# Fitting a minibinder to a DUF1638 protein

Tyr211 of the target, a DUF1638 domain-containing protein from Methanomethylovorans, offers a binder both an aromatic ring and a hydrogen-bonding hydroxyl. It sits on a loop, in a site that mixes hydrophobic side chains, charges and exposed backbone.

Target sequence: MTLMSIIACRIFEDEIVHLIKNDSQITRILVVDSLDAAGILRKLSENNIDHTVCSPNDIEDLMHNEQDTNDTNYCILVNILGFSLDASPQLLKESVYKEISIMSVYADTILVFYGLCGNVLGNLNRDFAHLSCPVHILREEDGEIIDDCIGASLGGREPYLKALKETGGEGVYFLTPMGAAFWKEMAVIARLTNDPDNTVMTKIVFDYAGYKNVGKINTGLVYEESFDAKVEEFAQAFDFRIVDMQGTIRIAEQSYQRAKDSITKKRADLNEI

Starting binder: MDEYDEFLIELARSGDERISPRLRQRLEAAALYGTGFSSIRRQMQDQAYFQASPEEQAVIDEAWEEFRRRRRRR

This is the structural model for those sequences.
Amino acid sequence: MTLMSIIACRIFEDEIVHLIKNDSQITRILVVDSLDAAGILRKLSENNIDHTVCSPNDIEDLMHNEQDTNDTNYCILVNILGFSLDASPQLLKESVYKEISIMSVYADTILVFYGLCGNVLGNLNRDFAHLSCPVHILREEDGEIIDDCIGASLGGREPYLKALKETGGEGVYFLTPMGAAFWKEMAVIARLTNDPDNTVMTKIVFDYAGYKNVGKINTGLVYEESFDAKVEEFAQAFDFRIVDMQGTIRIAEQSYQRAKDSITKKRADLNEI
Amino acid sequence: MDEYDEFLIELARSGDERISPRLRQRLEAAALYGTGFSSIRRQMQDQAYFQASPEEQAVIDEAWEEFRRRRRRR
Repeated sequence: MTLMSIIACRIFEDEIVHLIKNDSQITRILVVDSLDAAGILRKLSENNIDHTVCSPNDIEDLMHNEQDTNDTNYCILVNILGFSLDASPQLLKESVYKEISIMSVYADTILVFYGLCGNVLGNLNRDFAHLSCPVHILREEDGEIIDDCIGASLGGREPYLKALKETGGEGVYFLTPMGAAFWKEMAVIARLTNDPDNTVMTKIVFDYAGYKNVGKINTGLVYEESFDAKVEEFAQAFDFRIVDMQGTIRIAEQSYQRAKDSITKKRADLNEI
Repeated sequence: MDEYDEFLIELARSGDERISPRLRQRLEAAALYGTGFSSIRRQMQDQAYFQASPEEQAVIDEAWEEFRRRRRRR
């Protein structure tokens, strides 16, 4: 059995559903049970994608049993981590590194579905270079690690900076589908307000910082049904103009393919001995 | 509060006339608000820097280098 482990921020759940739906070679999908996985579990079910929910405590036994099966099996194990880890960069790093260490024993490749995220994941490849299991992170085509989910959704640092400048010097606040779905909760995580339903403080901060626009990032993914409505809600709460922006799934697709390709290279290297 | 946030506050309050009132407000907002979520803080910092004039960007760059020099000597 071939195993890819995906360790991901919840903000990328739609990209993961897309990748799973569009890779016909996947024979099995496992999702680690947690409150943060509720969204991807619902979206997998709604899209008629068969999957197994597993407890974190059962991973070893489950992986042992799967290793005794057909060699043509390609399994994806998805572990979703919550948004709040980004508010504590050191805790984020510790959580991601712990999951890598656990999964490195079982996985043929690990894809860390994160970017730099406050500059705490920038040394990931060096820190895990000693492992025989390749560890990948979201990257641009030139090999640079993506800054965060906004950069990933716009196609990298250069398209992001171009989009930022298109509003003629008026501030733009970017929303991905998941950013829109959780915009009130993210305001609390970012410490703009203490109460997700109290938008008054958040508006004062946005007005002071000169925000006038919400940048609606259209990635082409439709798994978050609330996207349009939540962007409208956000714009009305803050009296912002909605600016449609062309997004992409290319960063997620290419990073996934690079991680998948490393399985074939690893097996070829072992056979040459 | 990280070192760059301390720098942004110091610059915003410096009285440097080369920094517009708009830039001053954006630097202060970036340093004082959005501190708990890295992508929001980064967006505020990027807005302040990349929507500033090239002349203002140069002021920020110069001030940052001087701030780091002072911190290394402490």

The binder has 74 residues, and every residue named with a higher number belongs to the target. All structures and outcomes come from computing and comparing predicted complexes, not from measurement.

## Design 1

Problem: What do Arg22Tyr in helix 2 and Phe50Leu in helix 3 do to the starting binder?

Solution: They make it less likely to bind, by the model. Tyr22 trades a hydrogen bond to the target's Gly169 backbone for bonds to Gly171 and Gly210. Leu50 keeps Leu161 and reaches Leu164 but loses Lys165. Leucine may cover this patch less well than a ring, though neither swap is isolated.

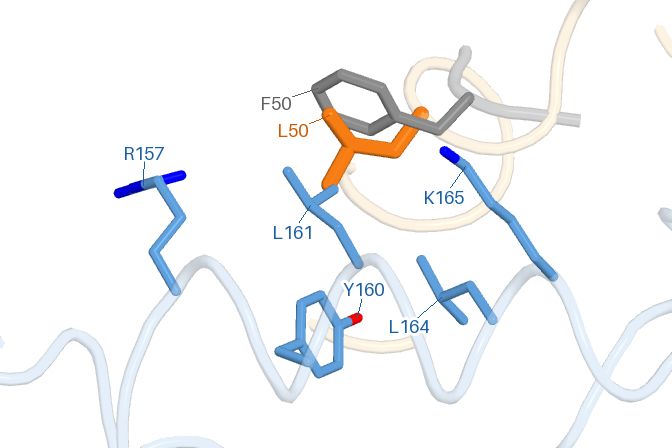
Phe50Leu near target Leu161, Leu164 and Lys165, with the old side chain gray, the new one orange and target residues blue. In every panel, a dashed line is a polar contact in that particular model; the text goes by what most predictions agree on, which may be fewer bonds.

## Design 2

Problem: How does the starting binder fare with Gln43Asp and Asp46Trp in helix 3?

Solution: By the model, it is less likely to bind. Asp43 hydrogen-bonds to target Tyr211 but gives up glutamine's packing and backbone bond with Phe174. Trp46 replaces an Arg157 salt bridge and a Tyr160 hydrogen bond with broader packing, which may not repay the lost polar interactions.

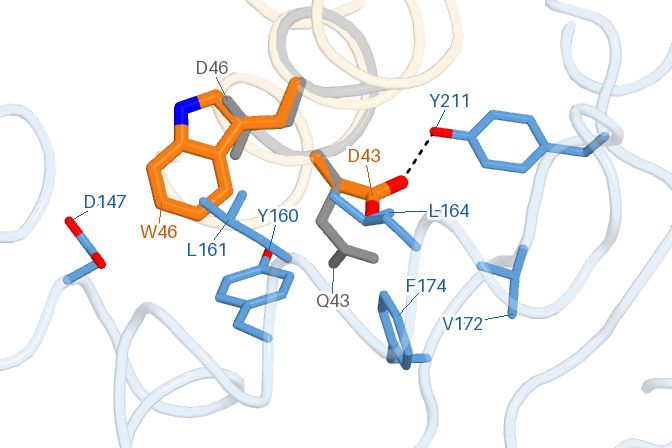
Gln43Asp and Asp46Trp with target Tyr160, Phe174 and Tyr211.

## Design 3

Problem: What follows from Glu28Lys in helix 2 and Arg42Lys in helix 3?

Solution: Predicted binding is about as likely as before, so the start stays. Lys28 loses the hydrogen bond to target Tyr208. Arginine's broad charged tip pairs with Asp147 and Asp148, whereas Lys42 pairs only with Asp147. These losses do not explain the level result.

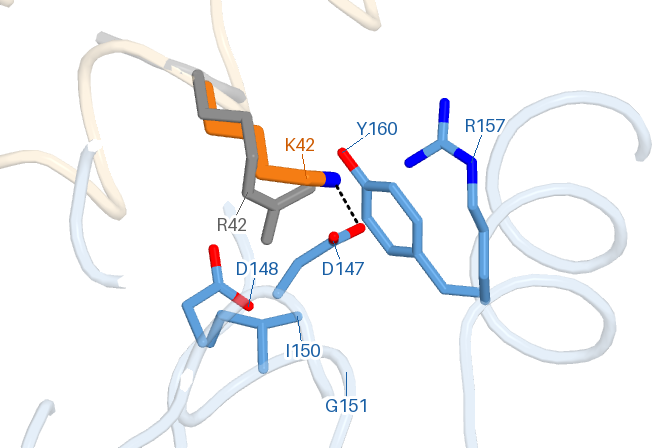
Arg42Lys beside target Asp147, Asp148 and Arg157.

## Design 4

Problem: How do Glu28Leu in helix 2 and Ser39Arg in helix 3 affect the start?

Solution: The model finds this design less likely to bind. Leu28 only grazes target Tyr208. Arg39 leaves Asp148 for Cys149 and Ile150, while the binder's Gln43 loses its hold on Phe174. Since design 3 tolerates losing Glu28, crowding by the long arginine is the likelier cause.

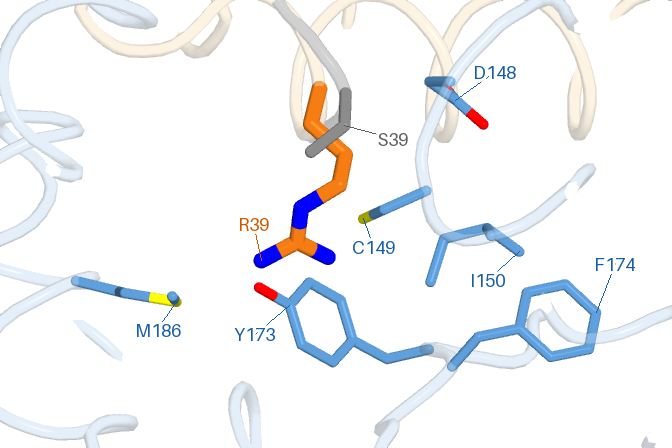
Ser39Arg among target Asp148, Cys149, Ile150 and Phe174.

## Design 5

Problem: What happens with Ala29Val in helix 2 and Gln51Asn in helix 3?

Solution: The computed chance of binding hardly moves, and neither swap is kept. Val29 extends from target Ala209 to Val205 and Tyr208, while the shorter Asn51 loses hydrogen bonds to the Leu164 and Glu170 backbone. Gain and loss may cancel.

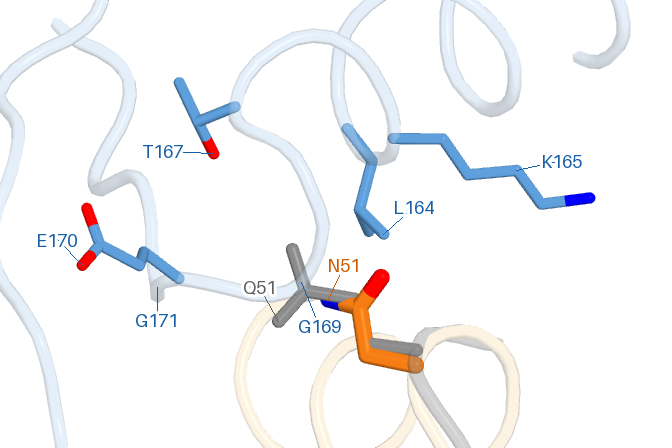
Gln51Asn near target Leu164, Gly169 and Glu170.

## Design 6

Problem: Tyr33Lys alters the loop before helix 3, and Asp46Phe and Phe50Tyr alter that helix. What is their joint effect?

Solution: By the model, the design is about as likely to bind as the start, which stays. Lys33 lets go of target Val205, but the binder's Leu32 takes up that contact. Phe46 exchanges polar bonds for wider packing, and Tyr50 hydrogen-bonds to Arg157, perhaps making up for the lost salt bridge there.

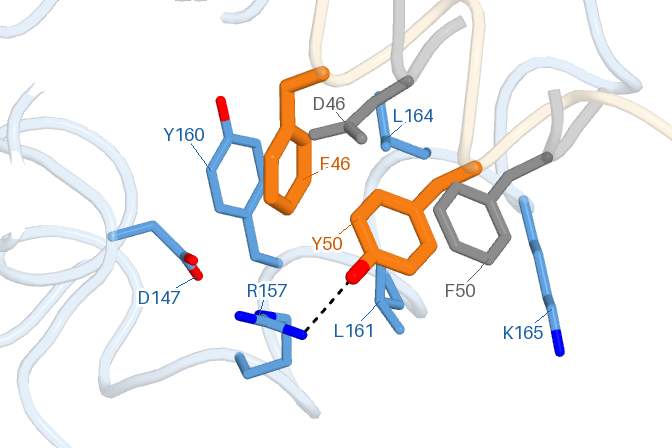
Asp46Phe and Phe50Tyr with target Arg157, Tyr160 and Leu161.

## Design 7

Problem: Where do Gln43His, Met44Ile and Asp46Met, all in helix 3, leave the binder?

Solution: It is less likely to bind, by the model, so the start remains the best design so far. His43 keeps the bond to target Phe174's backbone but no longer rests against that residue. Ile44 adds Ala209, while Met46 abandons Arg157 and Tyr160 for Asp147. The whole binder also shifts, making blame hard to assign.

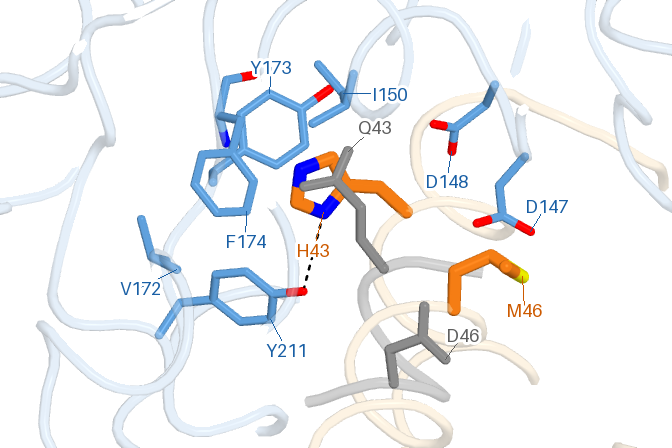
Gln43His and Asp46Met near target Asp147, Tyr173, Phe174 and Tyr211.

## Design 8

Problem: What comes of Ser39Ala, Met44Phe and Gln45Arg, also in helix 3?

Solution: This design is far more likely to bind, by the model, and all three swaps carry forward. Where Met44 meets only target Tyr211, Phe44 also nestles against Leu192, Val205, Phe206 and Ala209. Ala39 lies against Asp148 as serine does, and position 45 makes no lasting contact either way. A ring filling the hydrophobic pocket is the likeliest explanation, although that swap is not tested alone.

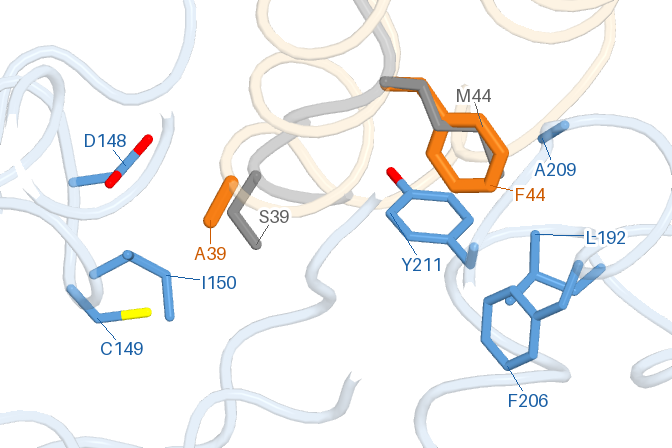
Met44Phe and Ser39Ala with target Asp148, Leu192, Phe206, Ala209 and Tyr211.

## Design 9

Problem: How does design 8 respond to Gln25Leu in helix 2 and Asp46Trp in helix 3?

Solution: Its predicted likelihood of binding is essentially unchanged, and the swaps are dropped. Leu25 still leans on target Tyr208. Trp46 trades the Tyr160 hydrogen bond for packing that extends to Leu161 and Leu164. This tolerance casts suspicion on Gln43Asp in design 2, although here Asp46 has already lost its Arg157 salt bridge.

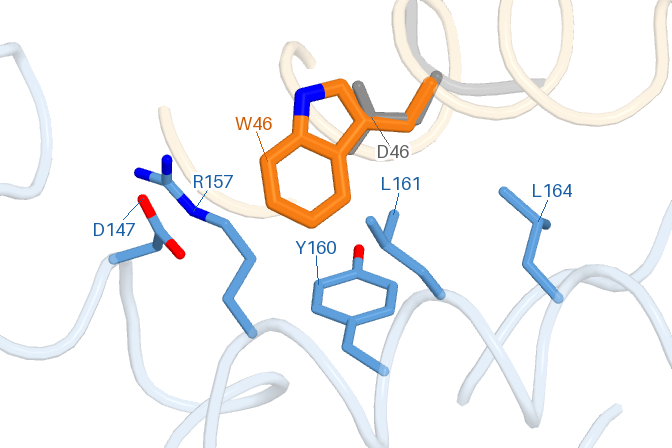
Asp46Trp among target Asp147, Arg157, Tyr160, Leu161 and Leu164.

## Design 10

Problem: What if helix 3 of design 8 receives Arg42Tyr and Gln47Tyr?

Solution: Binding becomes far less likely, by the model. Tyr42 touches target Gly118 but forfeits the salt bridges to Asp147 and Asp148. Tyr47 finds new backbone partners, yet the binder's Arg26 loses its bonds to Ala209 and Gly210, and Phe44 parts from Ala209. Lost charge pairing and added bulk could both contribute.

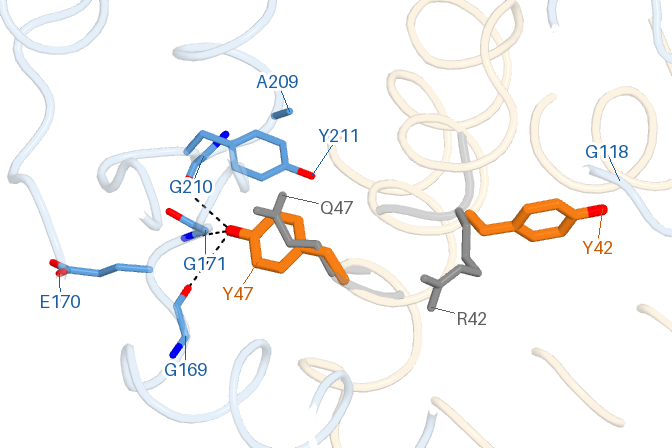
Gln47Tyr and Arg42Tyr with target Gly118, Gly169, Gly171, Gly210 and Tyr211.

## Design 11

Problem: What if the same helix instead receives Gln47Asn and Gln51His?

Solution: The result is more likely to bind, by the model, and becomes the best design so far. Asn47 leaves target Gly171 but keeps Tyr211 and the Ala209 backbone bond. His51 loses the Glu170 bond, retains the one to Leu164 and now rests against that leucine too. The backbone of the binder's Gln43 gains a bond to Tyr211. The helix may sit more snugly, but the credit cannot be divided.

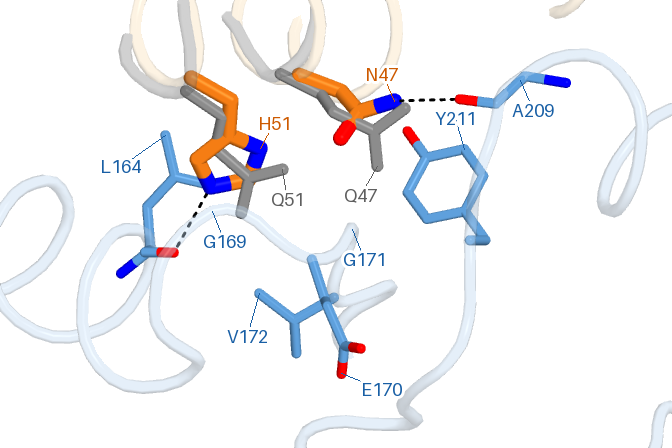
Gln51His and Gln47Asn near target Leu164, Gly169, Ala209 and Tyr211.

## Design 12

Problem: How does design 11 fare with Asp16Asn in a loop and Gln25Arg in helix 2?

Solution: The model rates it about equally likely to bind, and neither swap is retained. Position 16 has no stable target partner in either form. Arg25 lies against Tyr208 as glutamine and leucine do, suggesting an undemanding contact.

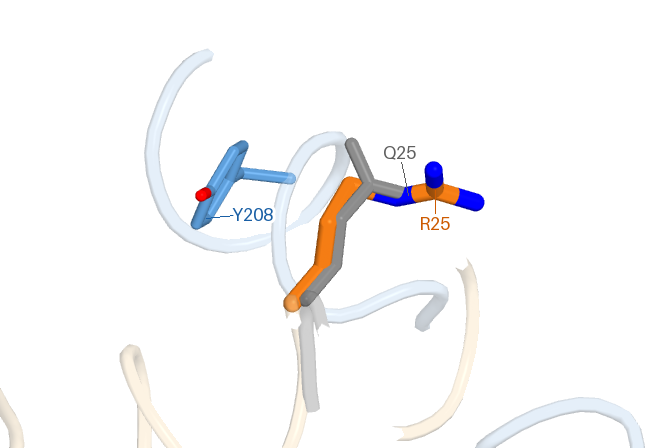
Gln25Arg beside target Tyr208.

## Design 13

Problem: What does Gln25Arg do alongside Ser38Pro and Ile40Thr at the beginning of helix 3?

Solution: Modelled binding is neither more nor less likely, so design 11 stays. Pro38 replaces hydrogen bonds to target Asp86 with packing, and proline often suits a helix's first turn. Thr40 loses Met186 but hydrogen-bonds to Tyr173, plausibly an even exchange.

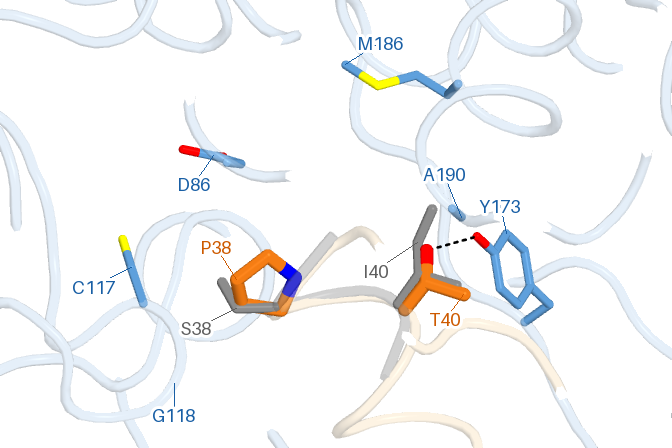
Ser38Pro and Ile40Thr with target Asp86, Cys117, Tyr173 and Met186.

## Design 14

Problem: What results from Ala29Gly in helix 2, Phe37Ser in the following loop and Asn47Asp in helix 3?

Solution: The binder is far less likely to bind than design 11, by the model. Gly29 only brushes target Ala209. Ser37 loses the ring's contacts with Met186, Ile189 and Ala190, and the binder's Gly34 loses its backbone bond to Ala190. Asp47 lacks an amide to donate the hydrogen bond to Ala209, and Arg26 also releases Ala209 and Gly210. Any of the swaps may contribute.

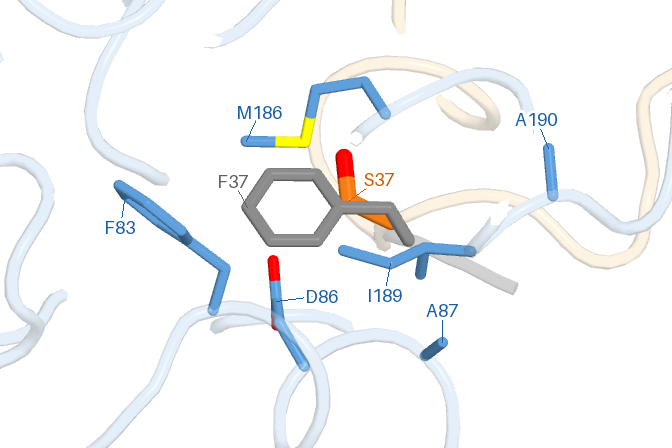
Phe37Ser near target Asp86, Met186, Ile189 and Ala190.

## What this target wants

The best overall is design 11, which carries Ser39Ala, Met44Phe, Gln45Arg, Gln47Asn and Gln51His. By the model, it is far more likely to bind than the start.

Final sequence: MDEYDEFLIELARSGDERISPRLRQRLEAAALYGTGFSAIRRQFRDNAYFHASPEEQAVIDEAWEEFRRRRRRR

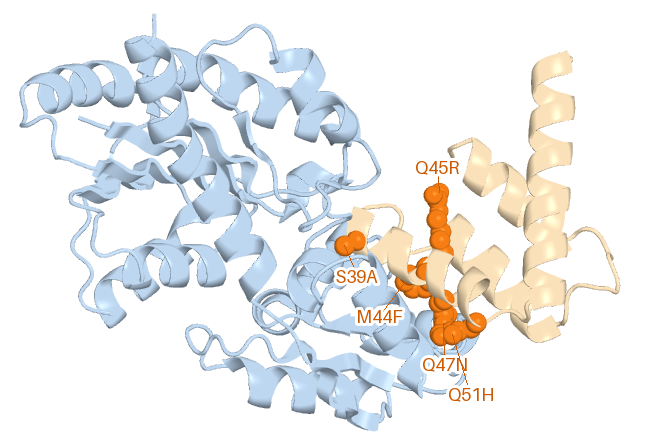
The final complex, with the target pale blue, the binder pale orange and side chains that differ from the start as orange spheres.

Because the swaps come in groups, preferences at single positions are inferences. Helix 3 and the preceding loop carry most of the interface. The predictions favor phenylalanine at binder position 44, in the pocket by target Phe206 and Tyr211, and at 37, against Met186, Ile189 and Ala190. They also favor Arg42 facing Asp147 and Asp148, a small residue at 39, and side chains that hydrogen-bond to exposed target backbone: Arg26, Gln43, and Asn47 together with His51.

Binder positions 25, 28, 33, 38, 40 and 46 appear more forgiving. The predictions favor avoiding bulk at 39, a large ring or an acid at 47, replacement of Gln43, and loss of either the ring at 37 or the positive charge at 42.